# Shaping a nanobody against a cyanobacterial PRC-barrel protein

The target is a PRC-barrel domain-containing protein from Cyanophyceae, and the sequence shown may be one domain of it. The site consists mostly of strands and loops, mixing aromatic and aliphatic side chains with polar and charged ones.

Target sequence: MNRFTSNQIVSLSCQNSQLYGEVIQVIESRSSLWVRPLWLIVADNFETIDVREGSDLILPMDLFKPALDTEVLPLFSQVIKDSYINHISYPLQDFVQKICQNYPEYFQKNL

Starting nanobody: EVQVVESGGGLVQPGGSLRLSCAASGFSSGSLVLLLGWYRQAPGNQHERVAIIWRDGITNYPDSVKGRFTISRDNAKNTGYLQMNSLKSEDTAVYYCATIILLSIGDLKNYWGQGTQVTVSS

The predicted pose of the binder on its target:
Amino acid sequence: MNRFTSNQIVSLSCQNSQLYGEVIQVIESRSSLWVRPLWLIVADNFETIDVREGSDLILPMDLFKPALDTEVLPLFSQVIKDSYINHISYPLQDFVQKICQNYPEYFQKNL
Amino acid sequence: EVQVVESGGGLVQPGGSLRLSCAASGFSSGSLVLLLGWYRQAPGNQHERVAIIWRDGITNYPDSVKGRFTISRDNAKNTGYLQMNSLKSEDTAVYYCATIILLSIGDLKNYWGQGTQVTVSS
Repeated sequence: MNRFTSNQIVSLSCQNSQLYGEVIQVIESRSSLWVRPLWLIVADNFETIDVREGSDLILPMDLFKPALDTEVLPLFSQVIKDSYINHISYPLQDFVQKICQNYPEYFQKNL
Repeated sequence: EVQVVESGGGLVQPGGSLRLSCAASGFSSGSLVLLLGWYRQAPGNQHERVAIIWRDGITNYPDSVKGRFTISRDNAKNTGYLQMNSLKSEDTAVYYCATIILLSIGDLKNYWGQGTQVTVSS
């Protein structure tokens, strides 16, 4: 019935970047997913950015697709911070801003 | 011992074609190649993205090669291909394959090949 479930890993593509995150909750009344960010991959400079310390996102669910099947969830329980929290969160904020710019129709309310 | 190995470079006349291959190996069967791409570097220049392909099939090309180059991948073989047509002298460079691999323990690693020379000479 629902295309997504809690704890499912999802991805979102925008330009030359893909965000991977975990569904915390499906918010059906808003047609949205509450997603905890995990990794941002930026192909322009071939960069992987750990965004697990970034803020959770609520974004329209049609922007997402299932990313990885069943074997990924146990791996995220073992995720350890590589170092201190020095990462600036603006790569994630910049990515979200580009989504809003590139997919504005997904952010207009339709019930 | 992850290895990324390019092949298929060589000397070609302007207007000619080459097909590059990129094979990724040395990781467990639970690992996934999420991104595969080709970058090139000519002497005295910074490297330039030439083509990328995501595991879900999304591709991207800069204007300098759009319409002439086509990237593809075979996920079962962990191999990517770059078909280069209508080659020009400005395409002369060392071409590197680059990968981002999700290892089976949830770790993302970047791997670059050693490069293959492409020379377009009249």

Every structure and binding effect described here is predicted by computation, not measured. Numbering runs sequentially along each chain and follows no antibody scheme. Substitutions are always in the binder, and each candidate is built from the running best and compared with it.

## Candidate 1: L35H/D56F

Problem: L35 in CDR1 rests against target A43 and F46. D56 in CDR2 hydrogen-bonds to target Q18 and forms a salt bridge with target K65. How does L35H/D56F fare?

Solution: It underperforms severely in silico and is dropped. No reliable pose emerges, so its contacts are unknown. Putting polar histidine on a nonpolar patch or removing the aspartate's charge could each be responsible.

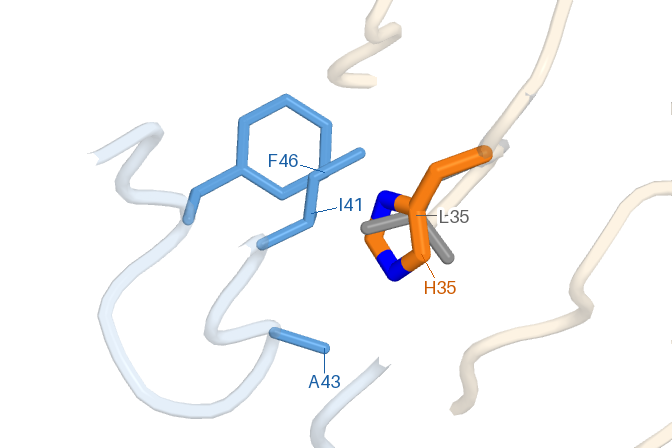
L35H laid onto the earlier pose near target I41, A43 and F46, with the old side chain gray, the new one orange and target residues blue. Throughout, dashed lines are the polar contacts of just the one model drawn; some don't hold up in repeat predictions, and the text doesn't count them.

## Candidate 2: I105L

Problem: I105 in CDR3 only grazes target L75. What happens when I105L moves the side chain's branch point?

Solution: Predicted affinity is essentially unchanged, and the starting design stays. Leucine brushes target Q78, so neither isomer seems to contribute much in this setting.

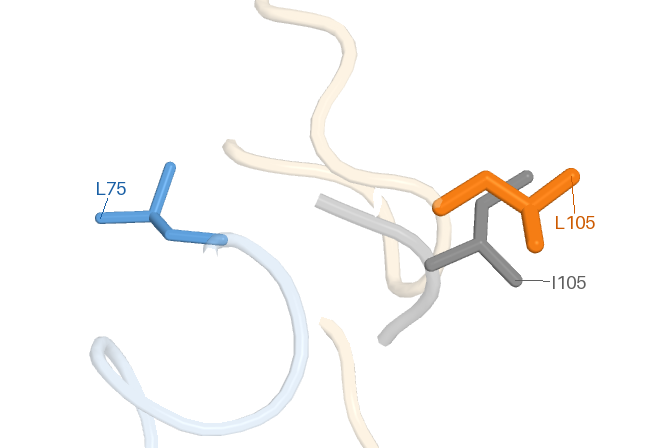
I105L beside target L75.

## Candidate 3: G106D

Problem: G106 in CDR3 has marginal contact with target W39. What does adding an acidic side chain through G106D do?

Solution: The substitution is predicted to stabilize the complex and enters the running best. D106 forms a salt bridge with target R52, a charge pairing unavailable to glycine and the likely source of the gain.

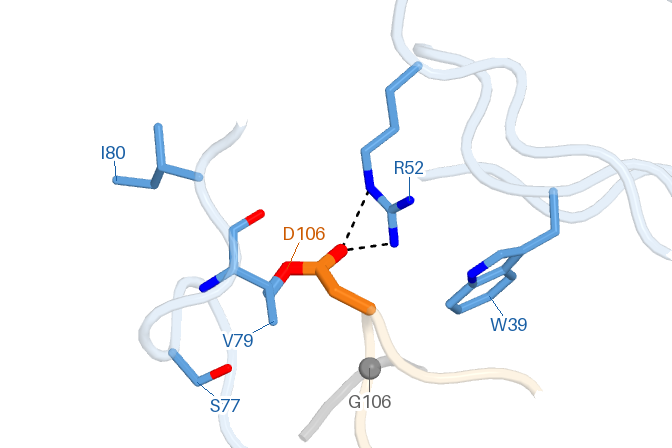
G106D near target W39 and R52, with the old binder laid onto the new pose.

## Candidate 4: D106P/L108A

Problem: In CDR3, D106 pairs with target R52, while L108 lies against target W39, I41 and T48. How does D106P/L108A compare?

Solution: It is computed to be unfavorable and is set aside. Proline leans on target W39 and R52 without a salt bridge, and alanine hardly reaches target T48. Lost charge and lost nonpolar bulk may both matter, despite some new packing elsewhere.

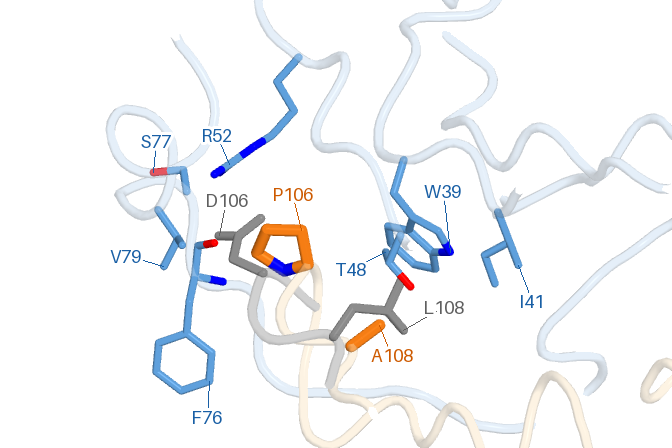
D106P/L108A with target W39, I41, T48 and R52.

## Candidate 5: I100V/L103F

Problem: In CDR3, I100 sits against target I41, F46 and T48, and L103 skims target L73. What follows when I100V/L103F shrinks one and enlarges the other?

Solution: Predicted affinity is higher, and both substitutions carry forward. Valine keeps the same partners, while phenylalanine only brushes target L73 and P74. Binder I105 gains target I9, binder L108 loses target I41, and binder N110 shifts its hydrogen bond from the target's F46 backbone to T48. These mixed changes do not clearly explain the gain or single out either substitution.

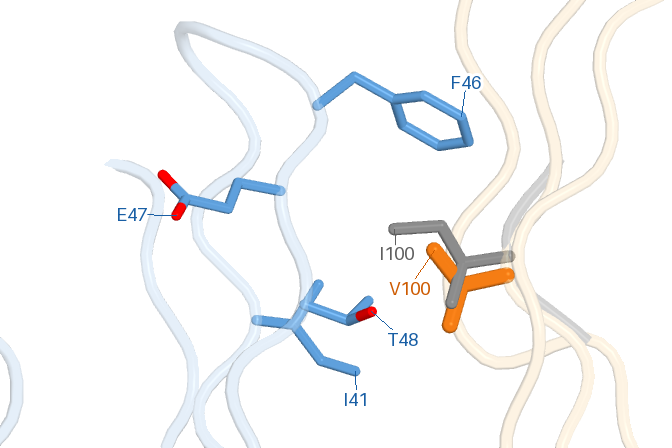
I100V with target I41, F46 and T48.

## Candidate 6: W54L

Problem: W54 in CDR2 spreads across target S17, Q18, I41 and A43. What is the effect of the smaller, still nonpolar side chain in W54L?

Solution: It is predicted to destabilize the complex greatly, so tryptophan stays. Leucine retains only target Q18, while binder I52 and L102 lose their packing against target N16 and L73, respectively. The broad indole ring probably covers a surface that leucine cannot span.

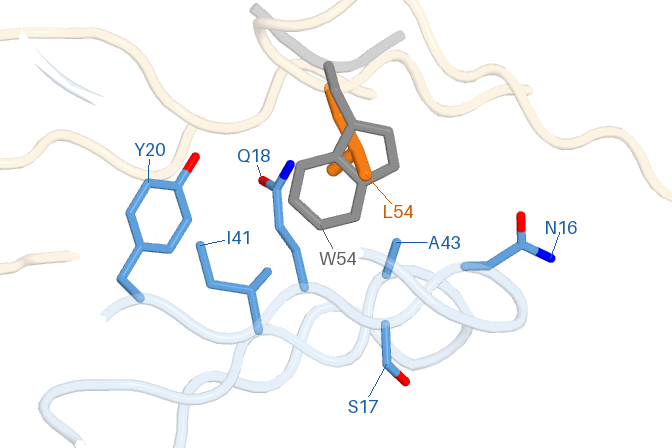
W54L with target S17, Q18, I41 and A43.

## Candidate 7: D56Q/L102R

Problem: Binder D56 engages target Q18 and K65, and L102 in CDR3 nestles against target L68 and L73. How does D56Q/L102R perform?

Solution: Predicted affinity is far lower, and the pair is discarded. The binder cannot be placed with confidence. Plausibly, neutral glutamine gives up the salt bridge, arginine sits poorly among leucines, or both.

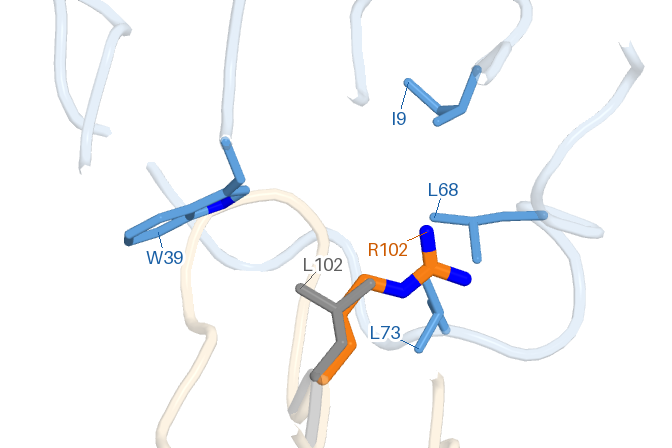
L102R laid onto the earlier pose near target L68 and L73.

## Candidate 8: I105L/L108I

Problem: Binder I105 now contacts target I9 and L38 and makes a backbone hydrogen bond to target W39. Binder L108 rests on target W39 and T48. What comes of exchanging the isomers in I105L/L108I?

Solution: This candidate outperforms the running best in silico and replaces it. Both positions keep their partners, apart from target L38. Binder N110 regains its hydrogen bond to the target's F46 backbone, though some packing disappears elsewhere. A subtly better CDR3 fit is possible. I105L alone is neutral in candidate 2, but the surrounding loop has since changed, so L108I cannot take sole credit.

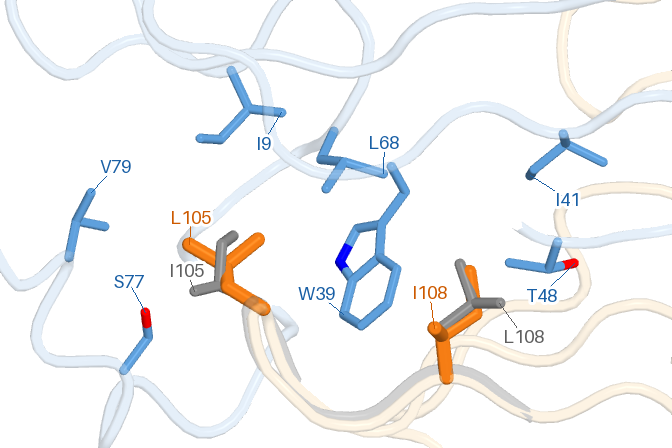
I105L/L108I with target I9, W39 and T48.

## Candidate 9: N60D/I108P

Problem: N60 in CDR2 touches and hydrogen-bonds to target N16, while binder I108 meets target W39 and T48. What does N60D/I108P do?

Solution: It underperforms in silico and is not kept. Both new residues retain those contacts, which leaves the result largely unexplained. The added charge or proline's constraint on the backbone may be involved.

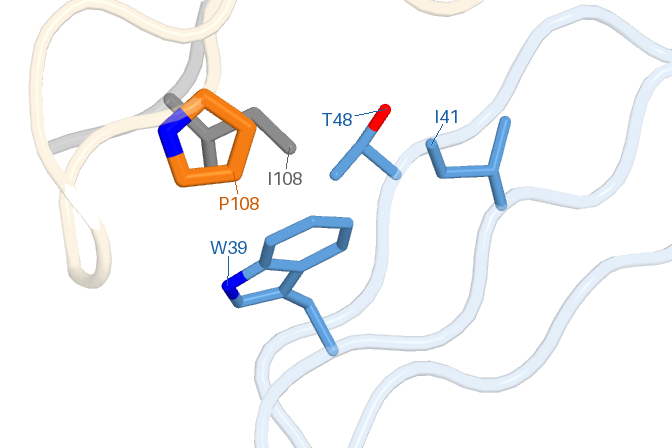
I108P with target W39, I41 and T48.

## Candidate 10: I58T/N110P

Problem: I58 in CDR2 lightly touches target S13, Q18 and K65. N110 in CDR3 lies against target F46 and hydrogen-bonds to its backbone and to target T48. How does I58T/N110P fare?

Solution: The pair is computed to be highly unfavorable and is dropped. Threonine grazes target K65, and proline has only faint contact with target F46 and T48. Proline cannot donate hydrogen bonds, a likely cost, although I58T may contribute too.

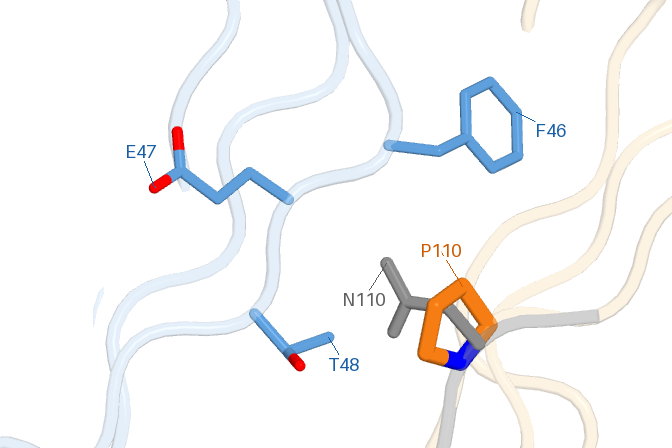
N110P with target F46, E47 and T48.

## Candidate 11: I58Y/D106Y

Problem: Binder I58 sits loosely by target S13, Q18 and K65, and binder D106 now only skims target W39 and R52. What happens with aromatic rings at both positions, in I58Y/D106Y?

Solution: Predicted affinity is lower, so neither is adopted. Y58 finds no stable partner, while Y106 lies against target R52. Binder D56 loses its hydrogen bond to target Q18, and binder L35 loses target F46, suggesting that the added bulk disturbs existing contacts.

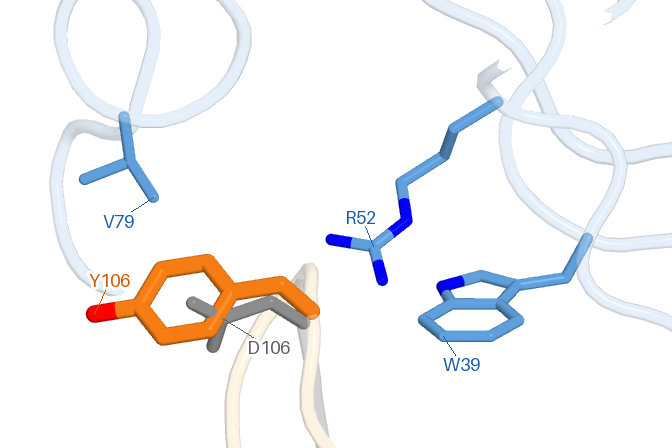
D106Y with target W39, R52 and V79.

## Candidate 12: N110L

Problem: Binder N110 combines packing against target F46 with hydrogen bonds to that residue's backbone and to target T48. What does N110L, similar in size but nonpolar, change?

Solution: It underperforms by a wide margin in silico, and asparagine stays. Leucine still contacts target F46, but the hydrogen bonds vanish. Nearby packing rearranges, and binder framework residue Y39 loses its bond to the target's A43 backbone. This lone substitution suggests that position 110 needs hydrogen bonding as well as shape.

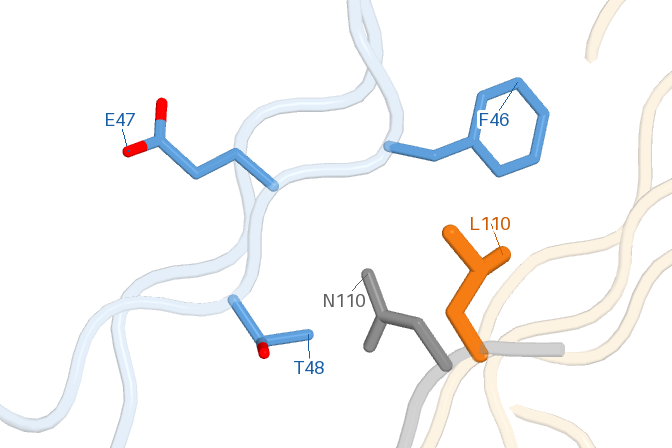
N110L with target F46, E47 and T48.

## Candidate 13: S104D

Problem: S104 in CDR3 makes glancing contact with target P74. How does the negative charge of S104D affect the design?

Solution: It is computed to be roughly neutral, and serine is retained. Aspartate merely brushes target Q78, and binder L32 loses its packing against target L73. With no charged partner engaged, the acid seems to add little.

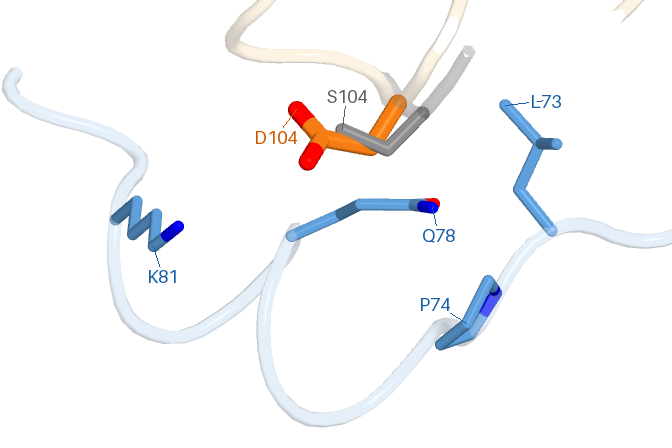
S104D with target P74, Q78 and K81.

## Candidate 14: L32W/I108V

Problem: L32 in CDR1 contacts target L73, and binder I108 rests on target W39 and T48. What results from L32W/I108V?

Solution: The candidate performs about equally in silico, leaving the running best in place. Tryptophan covers target L68, D69, V72 and L73, while valine keeps target W39 and T48. Either both changes matter little or their effects cancel. Wider contact does not guarantee higher predicted affinity.

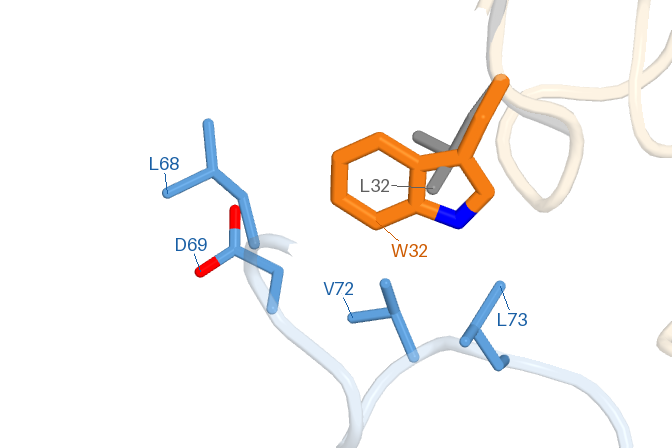
L32W with target L68, D69, V72 and L73.

## Candidate 15: I52W/S104D

Problem: I52 in CDR2 sits against target A43, and binder S104 grazes target P74. How does I52W/S104D compare?

Solution: It is predicted to destabilize the complex severely and is rejected. Tryptophan gains no partner beyond target A43, and aspartate skims target L75 and F76. Binder framework residue R49 trades its salt bridge with target D44 for packing and a backbone hydrogen bond, and binder N110 loses its bond to target T48. Since S104D alone is about neutral, the bulk of W52 is the likely cause.

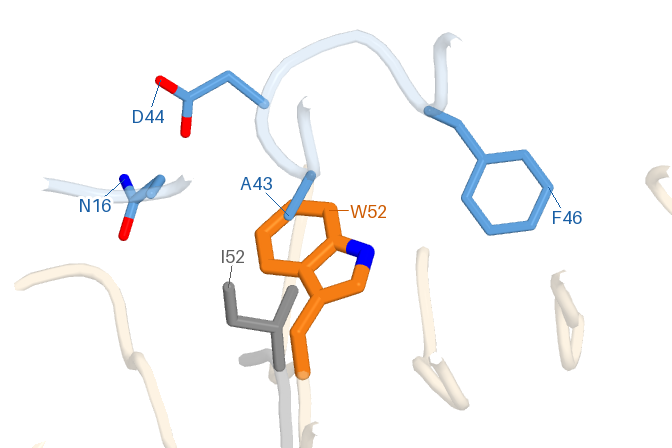
I52W with target N16, A43, D44 and F46.

## Candidate 16: S31P/D56R

Problem: S31 in CDR1 has no persistent contact with the target, while binder D56 bonds with target Q18 and K65. What does S31P/D56R do?

Solution: Predicted affinity is much lower, and the running best stands. P31 also lacks a partner. R56 hydrogen-bonds instead to target S11 and the backbone of target P66, and binder R55 gains a salt bridge with target D69. Reversing the charge beside target K65 probably costs more than these contacts return, though proline may also alter CDR1.

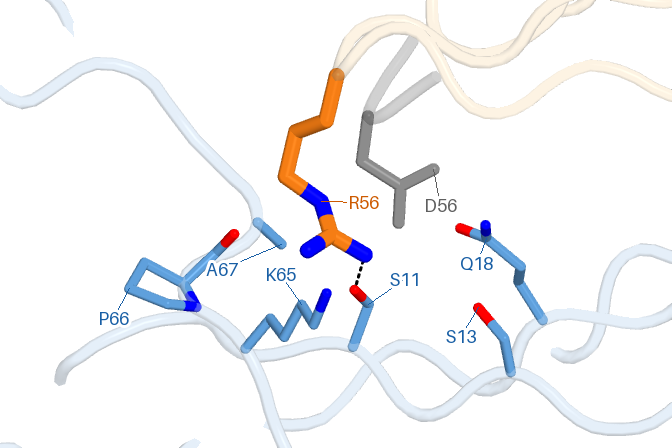
D56R with target S11, Q18, K65 and P66.

## Candidate 17: T99N/N110D

Problem: T99 in CDR3 lightly touches target F46. Binder N110 rests on the same residue and hydrogen-bonds to its backbone and to target T48. How does T99N/N110D perform?

Solution: The pair is computed to be unfavorable and is not adopted. N99 still only brushes target F46. D110 keeps the packing and the bond to target T48 but loses the backbone bond. Aspartate lacks asparagine's side-chain donor, which could explain the decline, although T99N is not tested separately.

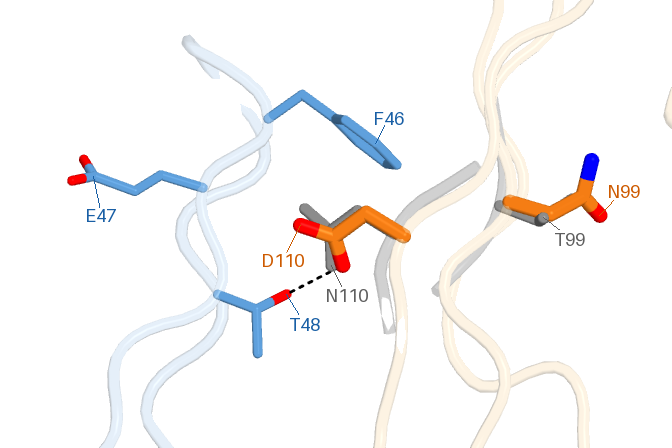
T99N/N110D with target F46, E47 and T48.

## The final design: I100V/L103F/I105L/G106D/L108I

Candidate 8, which includes the substitutions from candidates 3 and 5, is the overall best. It far outperforms the starting nanobody in silico, and its interface is predicted with moderate confidence. All its substitutions lie in CDR3.

Final sequence: EVQVVESGGGLVQPGGSLRLSCAASGFSSGSLVLLLGWYRQAPGNQHERVAIIWRDGITNYPDSVKGRFTISRDNAKNTGYLQMNSLKSEDTAVYYCATVILFSLDDIKNYWGQGTQVTVSS

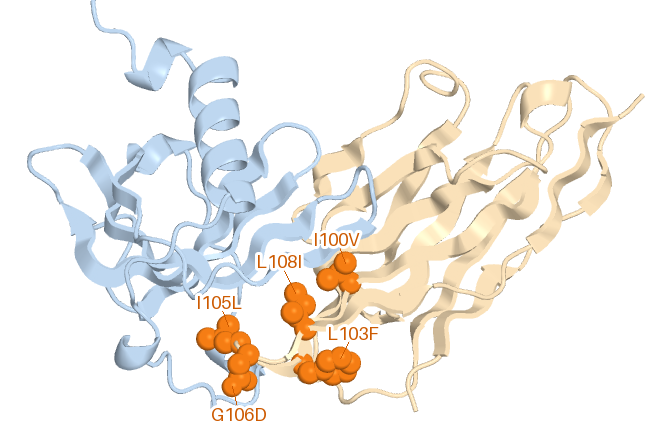
The whole final complex, with the target pale blue, the binder pale orange and the side chains that differ from the start as orange spheres.

## What this target wants from a binder

The predictions favor nonpolar cover over target I41, A43 and F46, supplied by binder L34, L35, Y39, I52, A98, V100 and W112, with a broad aromatic ring at binder position 54. Aliphatic CDR3 residues extend that cover: L102 meets target L68 and L73, L105 meets target I9, and I108 meets target W39 and T48. Many of these roles rest on modelled contacts or paired substitutions alone.

Among polar residues, the predictions favor a hydrogen-bonding amide at binder position 110, facing target T48 and the F46 backbone, and an acid at 56, facing target Q18 and K65. Every replacement of D56 underperforms greatly in silico, though always alongside another substitution. Aspartate is also favored at binder position 106, even though its salt bridge with target R52 does not persist in the final model. Binder R49 and N60 add polar links to target D44 and N16, respectively.

The predictions argue against shrinking binder W54, making N110 nonpolar or placing a large ring at 52. Less directly, they disfavor histidine at 35, arginine at 102, and alanine or proline at 108. Binder positions 32 and 104 appear tolerant of the substitutions tried, with no computed gain.